User: The target is a DUF3293 domain-containing protein from Pseudoroseomonas, possibly just one domain of it.

Target sequence: MHSACTPFLEIYRATLYHVTNPPYCLTIRLDGRRHPGLDRLLGRHGARRAVFITAWNPWSRAAGLAANRRAQARLRARLREAPGLRVLRGFGAWPEAPEKGEESLLALGLDAEAGAALGRAFRQNAVVVLRRGAPAALLCLR

Starting minibinder: MTAKELLKKLAKKYPGFGEIKAYVFYDYGKYTFILEGVYNLSKSFDTEEELKAFIEEYVEKNFPKK

Co-folded model of the target and the binder:
Amino acid sequence: MHSACTPFLEIYRATLYHVTNPPYCLTIRLDGRRHPGLDRLLGRHGARRAVFITAWNPWSRAAGLAANRRAQARLRARLREAPGLRVLRGFGAWPEAPEKGEESLLALGLDAEAGAALGRAFRQNAVVVLRRGAPAALLCLR
Amino acid sequence: MTAKELLKKLAKKYPGFGEIKAYVFYDYGKYTFILEGVYNLSKSFDTEEELKAFIEEYVEKNFPKK
């Protein structure tokens, strides 16, 4: 199997997907384990699913801060137009490059298919999909 | 002093730092510091002492005092 994700899989799997939206601050990892704090967060919002997504750095190529923030604002606006979604701030961080983090969003209530469509529209190679009671999973978009 | 109290103290001493969104939290066995904006920094540590030491050193080196 060959996909646009393949060159980046090690990085994506090592990346820490932080939720940075007080009072909800936690870290999502692609480690095959449930995260009880994440399950409680989802439950409190009546959500069975969520997607961790960014518009930063299309195709995993560095872009300027202003361009990244404009793209992120467009993504945030698209998510807030959808009824029933709750959008929390996040931050993706690869430990091997601690000063190359990406502002991100956790969309509570967004299912994997809709998350994939948004990720493709914002030129992303992958999104992280979440389901209450299950480990986080990487979803390659192309 | 907690890492959150340290952030408040440093925000007063270094006005540039105080204008940027910063987070400290404990989760999943790690203490994490995040500094947004042009820094895009995230560092995680096993202990709160290590976290606080890093934050003090980083802010002192990268931000002018009041």
């Amino acid at each position: 199997m060959h996909s646009a994700c393949t060159p980046f899989l090690e990085i994506y799997r090592a990346t820490l997907y932080h939720v940075t939206n007080p009072p909800y601050c936690l870290t999502i990892r692609l480690d095959g384990r449930r995260h009880p704090g994440l399950d409680r967060l989802l439950g409190r919002h009546g959500a069975r699913r969520a997607v961790f997504i960014t518009a930063w750095n299309p195709w995993s190529r560095a872009a300027g801060l202003a361009a990244n923030r404009r793209a992120q604002a467009r993504l945030r606006a698209r998510l807030r137009e959808a009824p029933g979604l709750r959008v929390l701030r996040g931050f993706g961080a690869w430990p091997e490059a601690p000063e190359k983090g990406e502002e991100s969003l956790l969309a509570l209530g967004l299912d994997a298919e809709a998350g994939a469509a948004l990720g493709r529209a914002f030129r992303q190679n992958a999104v992280v999909v979440l389901r209450r009671g299950a480990p986080a999973a990487l979803l390659c978009l192309r | 002093m907690t890492a959150k109290e340290l952030l408040k103290k440093l925000a007063k001493k270094y006005p540039g730092f105080g204008e940027i969104k910063a987070y400290v939290f404990y989760d999943y066995g790690k203490y994490t510091f995040i500094l947004e904006g042009v820094y895009n920094l995230s560092k995680s540590f096993d202990t709160e002492e290590e976290l606080k030491a890093f934050i003090e050193e980083y802010v002192e080196k990268n931000f002018p005092k009041k």

What is the site like?

Expert: Every structure and binding outcome here is computed, not measured. In the model, the binder's strands and loops lie against target strands carrying H18, T20 and F91, and reach the neighboring loops. Binder F25 rests on target H18, C25 and L26, while binder I34 covers H18 and F91. Binder residues 40 to 43 follow the target loop from P98 to G101. Charged target residues nearby include R89 and E103.

User: Is the N40L+S42Y variant predicted to bind the target worse?

Expert: Yes, far worse. Binder N40, in a loop, and S42, in the third strand, make backbone hydrogen bonds to target G101 and P98, respectively, and S42 also bonds to H18. The variant cannot be placed reliably. Tyrosine may be too bulky for the serine's space, but the two changes cannot be separated. The starting sequence remains the working design.

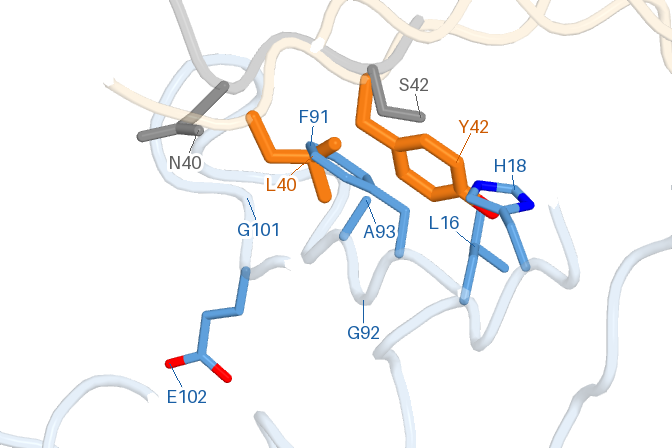
N40L+S42Y is overlaid on the earlier pose near target H18, F91 and G101, with old side chains gray, new ones orange and target residues blue. Dashes in these pictures mark polar contacts in a single prediction; the text counts only contacts that most of the models share.

User: Predicted gain, loss or no change from F25Q?

Expert: Loss. In the binder's first strand, glutamine trades the ring's packing against target H18, C25 and L26 for a hydrogen bond to T27. Neighboring contacts shift too, and binder Y23 loses its bond to target R89. A polar contact seems a poor substitute for covering this largely nonpolar patch, so F25 stays.

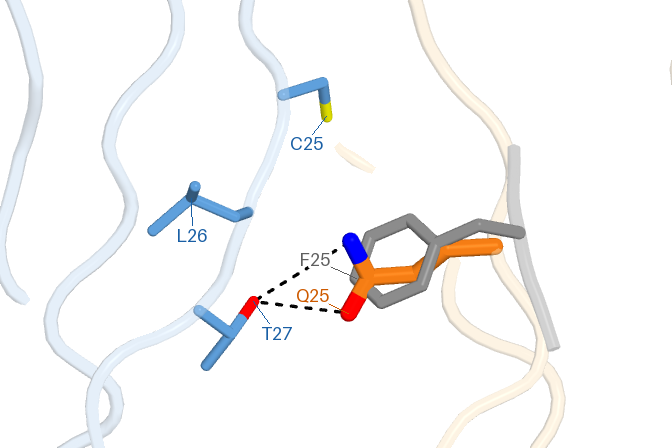
F25Q is shown beside target C25, L26 and T27, with the old binder overlaid on the new pose.

User: True or false: Y28F+N40E makes this a weaker binder in the model.

Expert: True, it is predicted to be much weaker, with no dependable pose. Binder Y28 sits in a loop against target R29, D31 and H35, hydrogen-bonding to D31. Phenylalanine lacks its hydroxyl, while glutamate at 40 would bring negative charge toward an acidic stretch of the target. Either could hurt, and neither is kept.

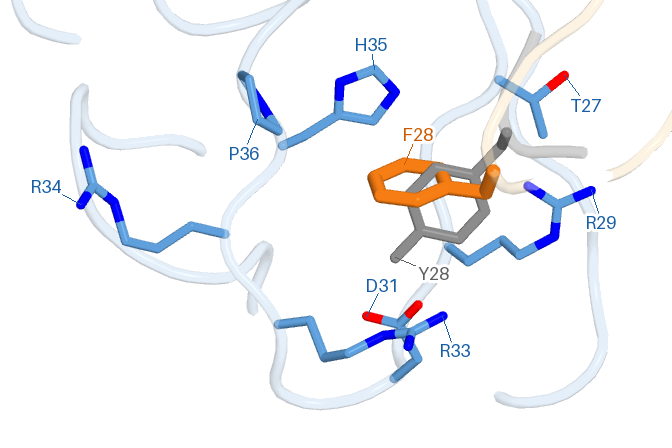
Y28F is shown with target R29, D31 and H35.

User: Would you expect Y28E+E36R to loosen the binder's hold?

Expert: No, the predicted hold tightens. Binder loop residue E36 touches target F91 but lies near the similarly charged E103. Arginine forms a salt bridge with E103 and packs against R89, despite their shared positive charge. At binder position 28, glutamate retains only the H35 contact. Turning repulsion into attraction at 36 is a plausible explanation, although the changes come together. Both enter the working design.

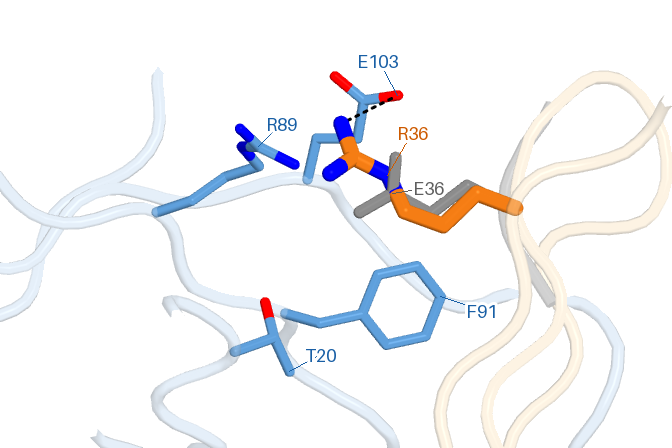
E36R is shown among target T20, R89, F91 and E103.

User: True or false: L41P strengthens predicted binding.

Expert: False; computed binding gets far weaker. L41, in the binder's third strand, lies against target P98 and E99, whereas proline only grazes P98. Some contacts appear elsewhere, but binder N40 loses both W56 and its backbone bond to G101, and binder F25 leaves H18. Proline restricts the backbone and lacks an amide hydrogen, so it probably distorts this segment. L41 stays.

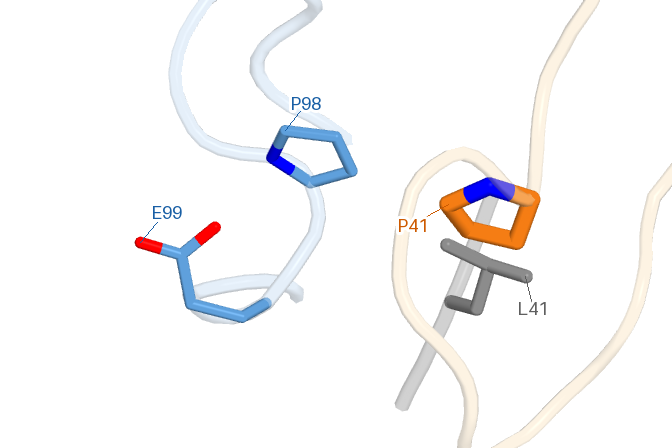
L41P is shown beside target P98 and E99.

User: Is the F25L+L41E variant going to bind worse in the model?

Expert: Yes, much worse, and its modelled placement is uncertain. Leucine removes the aromatic ring from target H18, C25 and L26. Glutamate at 41 would replace nonpolar packing with a negative charge beside target E99. Either might be responsible, and both are dropped.

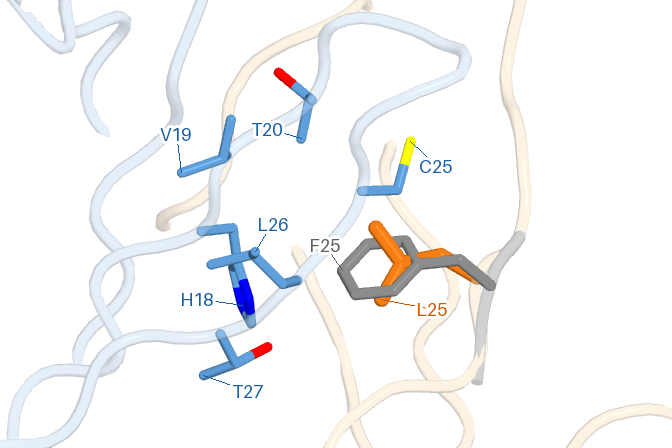
F25L is overlaid on the earlier pose near target H18, C25 and L26.

User: Gain, loss or no change from K21M?

Expert: A large predicted loss. Binder K21 sits in a loop near target R89, so removing its positive charge might look helpful. Yet no trustworthy pose emerges, and the contacts do not explain why. The working design keeps K21.

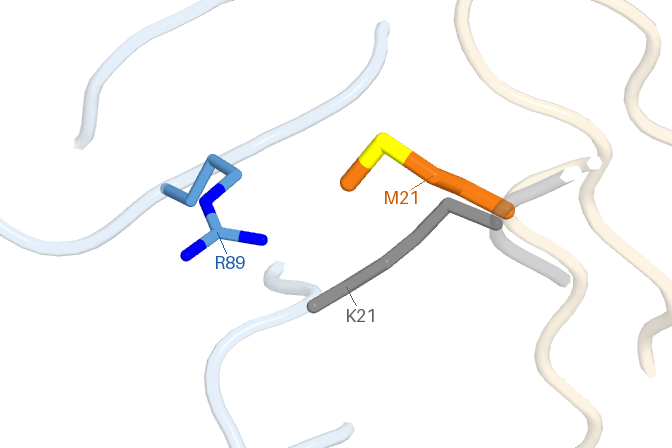
K21M is overlaid on the earlier pose beside target R89.

User: True or false: I34V+V38A makes the design a weaker binder.

Expert: False; its predicted binding barely shifts. In the binder's second strand, V34 preserves isoleucine's contacts with target H18 and F91 and adds T20. Loop residue V38 only brushes target L65, and alanine similarly skims L65 and R69. Binder E28 also gains a hydrogen bond to H35. The smaller nonpolar side chains appear tolerated together, but bring no clear advantage and are not adopted.

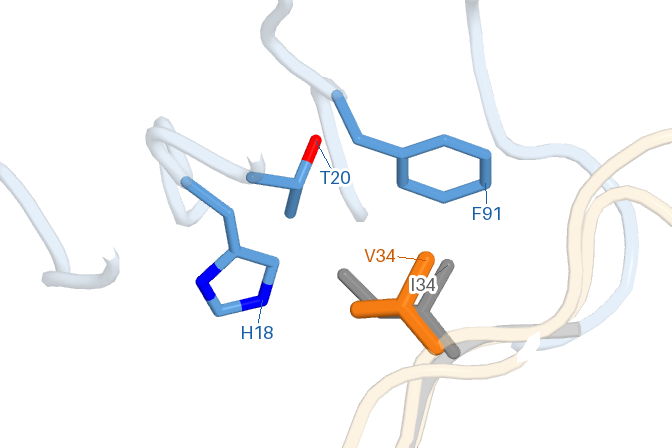
I34V is shown with target H18, T20 and F91.

User: Would you expect F25L alone to loosen the hold?

Expert: Yes, the predicted hold loosens sharply, leaving no reliable pose. This change is therefore damaging even without L41E. Since both glutamine and leucine fall short, the patch at target H18, C25 and L26 seems to need phenylalanine's broad, flat ring, beyond simple hydrophobicity. F25 remains.

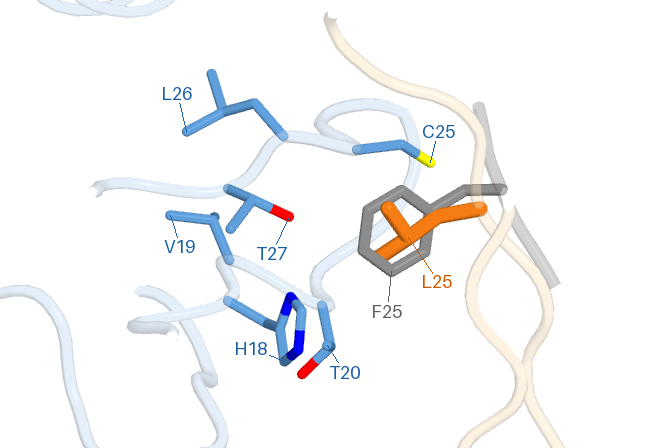
F25L is shown against target H18, C25 and L26.

User: True or false: N40Q strengthens binding to the target.

Expert: True, predicted binding improves. Glutamine preserves the backbone-to-backbone bond with target G101 and adds a side-chain hydrogen bond to that residue's backbone. Its packing moves from target W56 to F91. The extra methylene probably lets the amide reach a better position. Q40 joins E28 and R36 in the working design.

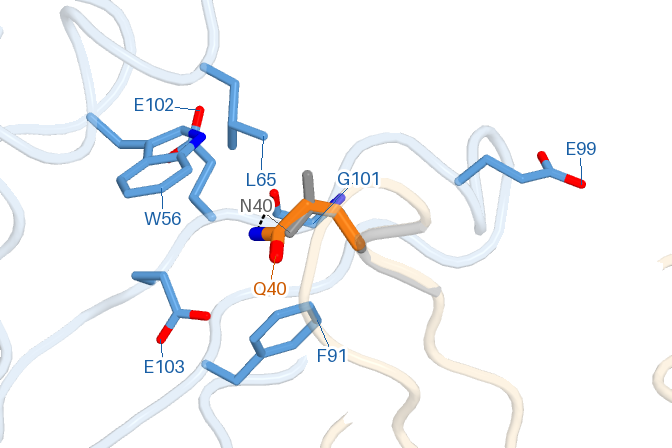
N40Q is shown among target W56, F91 and G101.

User: Is the E28Y+R36I variant expected to bind worse?

Expert: Yes, far worse in the prediction. In the working design, binder R36 hydrogen-bonds to target T20 and the G90 backbone, besides pairing with E103. Isoleucine touches T20, F91 and E103 but makes none of those polar links. Binder Q40 also loses its backbone-to-backbone bond with G101. The restored Y28 exchanges target H35 for R29 and R33, bonding to R33. Losing arginine's network is the likelier cause, though it is not isolated here. Neither change is kept.

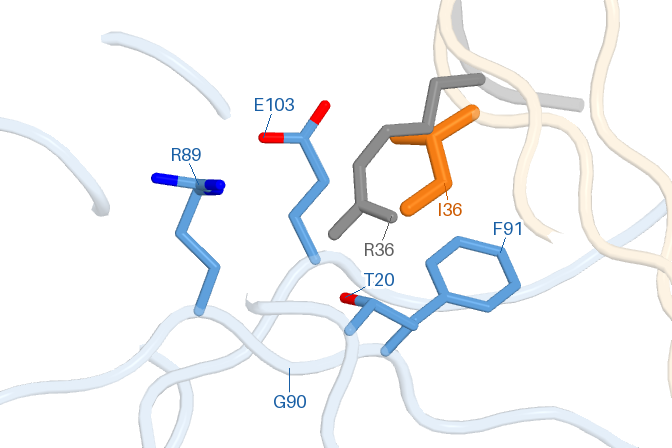
R36I is shown with target T20, G90, F91 and E103.

User: Gain, loss or no change from Y26F+S42M?

Expert: A heavy predicted loss, without a credible pose. Y26, in the binder's first strand, hardly reaches target C25. Binder S42 is much more involved, touching F91 and bonding to H18 and the P98 backbone. Methionine may crowd that space and forfeit the H18 bond. This fits the earlier variant containing S42Y, but both include a second change. Y26 and S42 stay.

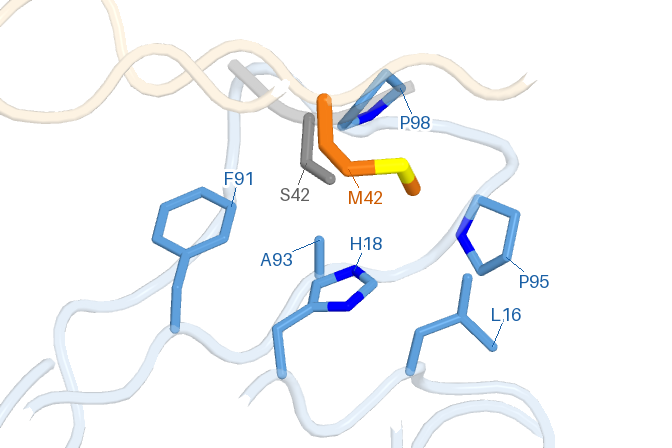
S42M is shown near target H18, F91 and P98.

User: True or false: I34N+Q40E makes the design a weaker binder.

Expert: True, it is predicted to become far weaker, and its position on the target is unresolved. Asparagine would put a polar group where binder I34 covers target H18 and F91. Glutamate cannot donate glutamine's side-chain hydrogen bond to G101, and may be repelled by target E99, E102 and E103. The blame cannot be divided, and both are discarded.

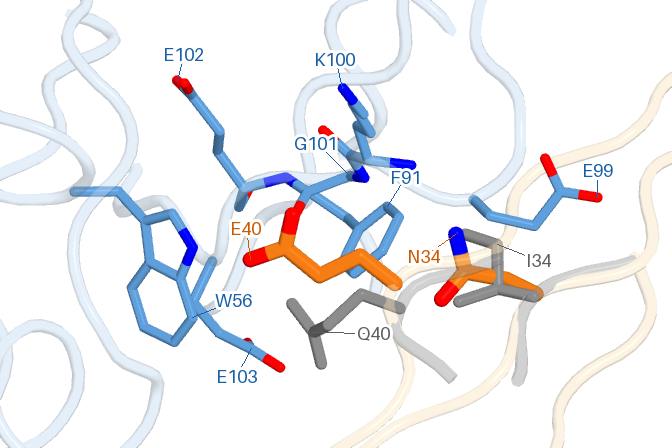
I34N+Q40E is overlaid on the earlier pose near target F91, E99, G101 and E103.

User: Would you expect R36D to loosen the hold?

Expert: Yes, the modelled hold loosens greatly. Aspartate gains a salt bridge to target R89, but places negative charge near E103 and gives up arginine's packing and its bonds to T20 and G90. Binder Q40 picks up target W56 without rescuing the result. Although the target offers both charges here, a long side chain that pairs with E103 appears to fit much better. R36 is retained.

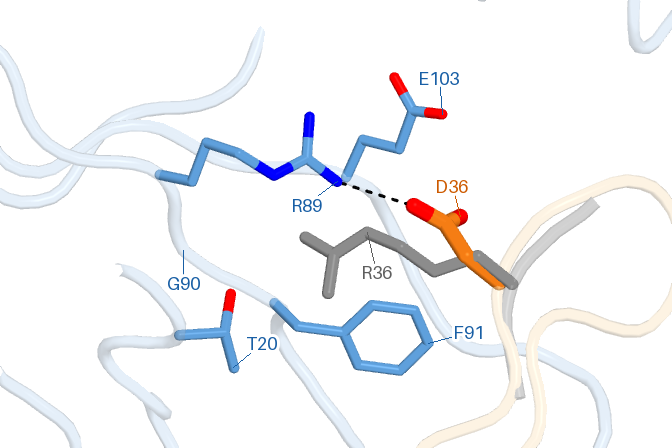
R36D is shown with target T20, R89, G90 and E103.

User: True or false: Q40T+L41F strengthens binding.

Expert: False; predicted binding gets much weaker. Binder T40 still touches target F91 but loses all of glutamine's bonds to G101. F41 keeps leucine's contact with target P98 but not E99. Farther away, binder F25 and T32 both lose H18. As with L41P, disturbing this segment seems to unsettle the wider interface. Q40 and L41 stay.

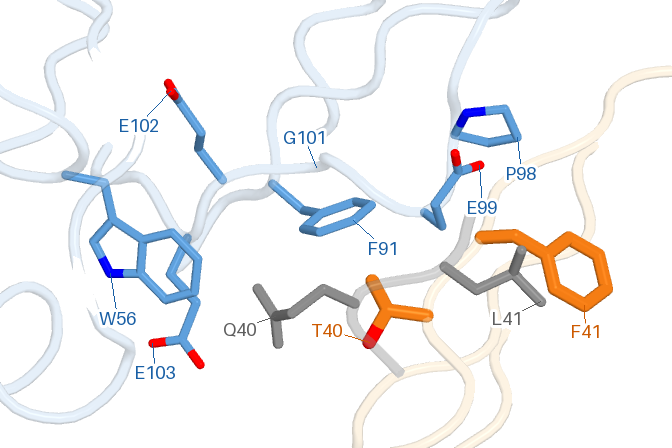
Q40T+L41F is shown beside target F91, P98, E99 and G101.

User: Is the Y23E+Q40M variant going to bind the target worse?

Expert: No, it is predicted to bind better. Methionine gives up glutamine's side-chain hydrogen bond but keeps the backbone bond to target G101, and its packing extends beyond F91 and G101 to W56, E102 and E103. In the binder's first strand, E23 loses tyrosine's contact with target P22 and scarcely meets T20. The backbone of binder G37 gains a bond to target R69, and binder K21 is no longer close to R89. Methionine's broader packing may drive the gain, but neither change appears alone. Both are carried forward.

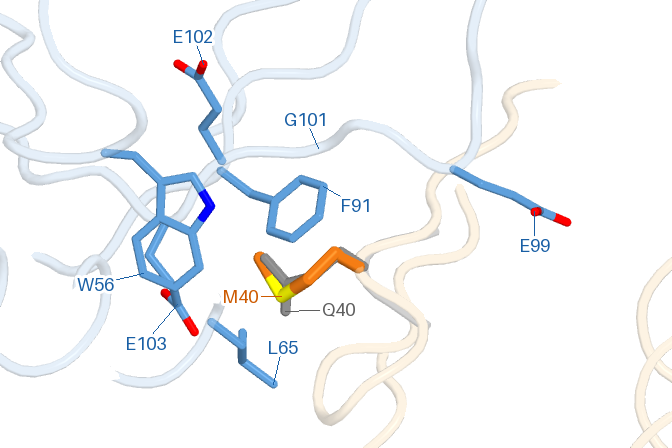
Q40M is shown among target W56, F91, G101, E102 and E103.

User: Which design comes out best overall?

Expert: The one carrying Y23E+Y28E+E36R+N40M. Its predicted binding is far better than that of the starting design, and its interface is modelled with confidence.

Final sequence: MTAKELLKKLAKKYPGFGEIKAEVFYDEGKYTFILRGVYMLSKSFDTEEELKAFIEEYVEKNFPKK

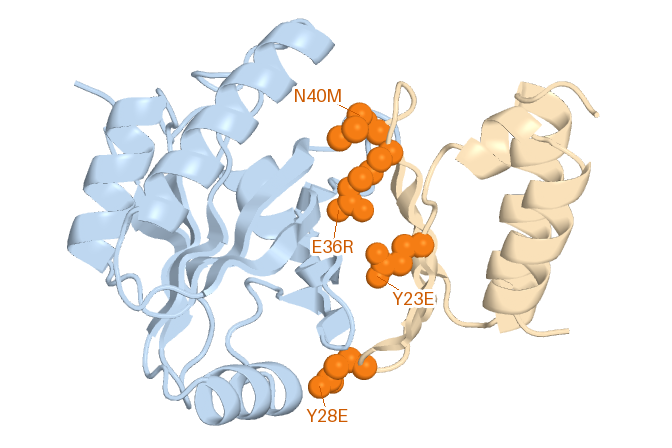
The whole complex shows the target in pale blue and the binder in pale orange, with the side chains of Y23E+Y28E+E36R+N40M as orange spheres.

User: What does this target want from a binder?

Expert: The predictions favor nonpolar cover over target H18, C25, L26 and F91, supplied by an aromatic F25 and an aliphatic residue at binder position 34, where valine also seems tolerated. At 36 they favor arginine, which pairs with target E103 and bonds to T20 and G90. At 40 they favor a long, flexible, uncharged side chain, glutamine or methionine, with the backbone still bonded to target G101. Binder L41 and the small, polar S42 secure the target loop around P98. Binder D27 bonds to target T27 and H35, though no variant tests it.

The predictions argue against losing the ring at 25, placing aspartate at 36 or proline at 41, and, for unclear reasons, replacing K21 with methionine. More tentatively, because the evidence comes from paired changes, they disfavor bulk at 42, a polar residue at 34, isoleucine at 36, and glutamate at 40 or 41 beside the target's acidic loop.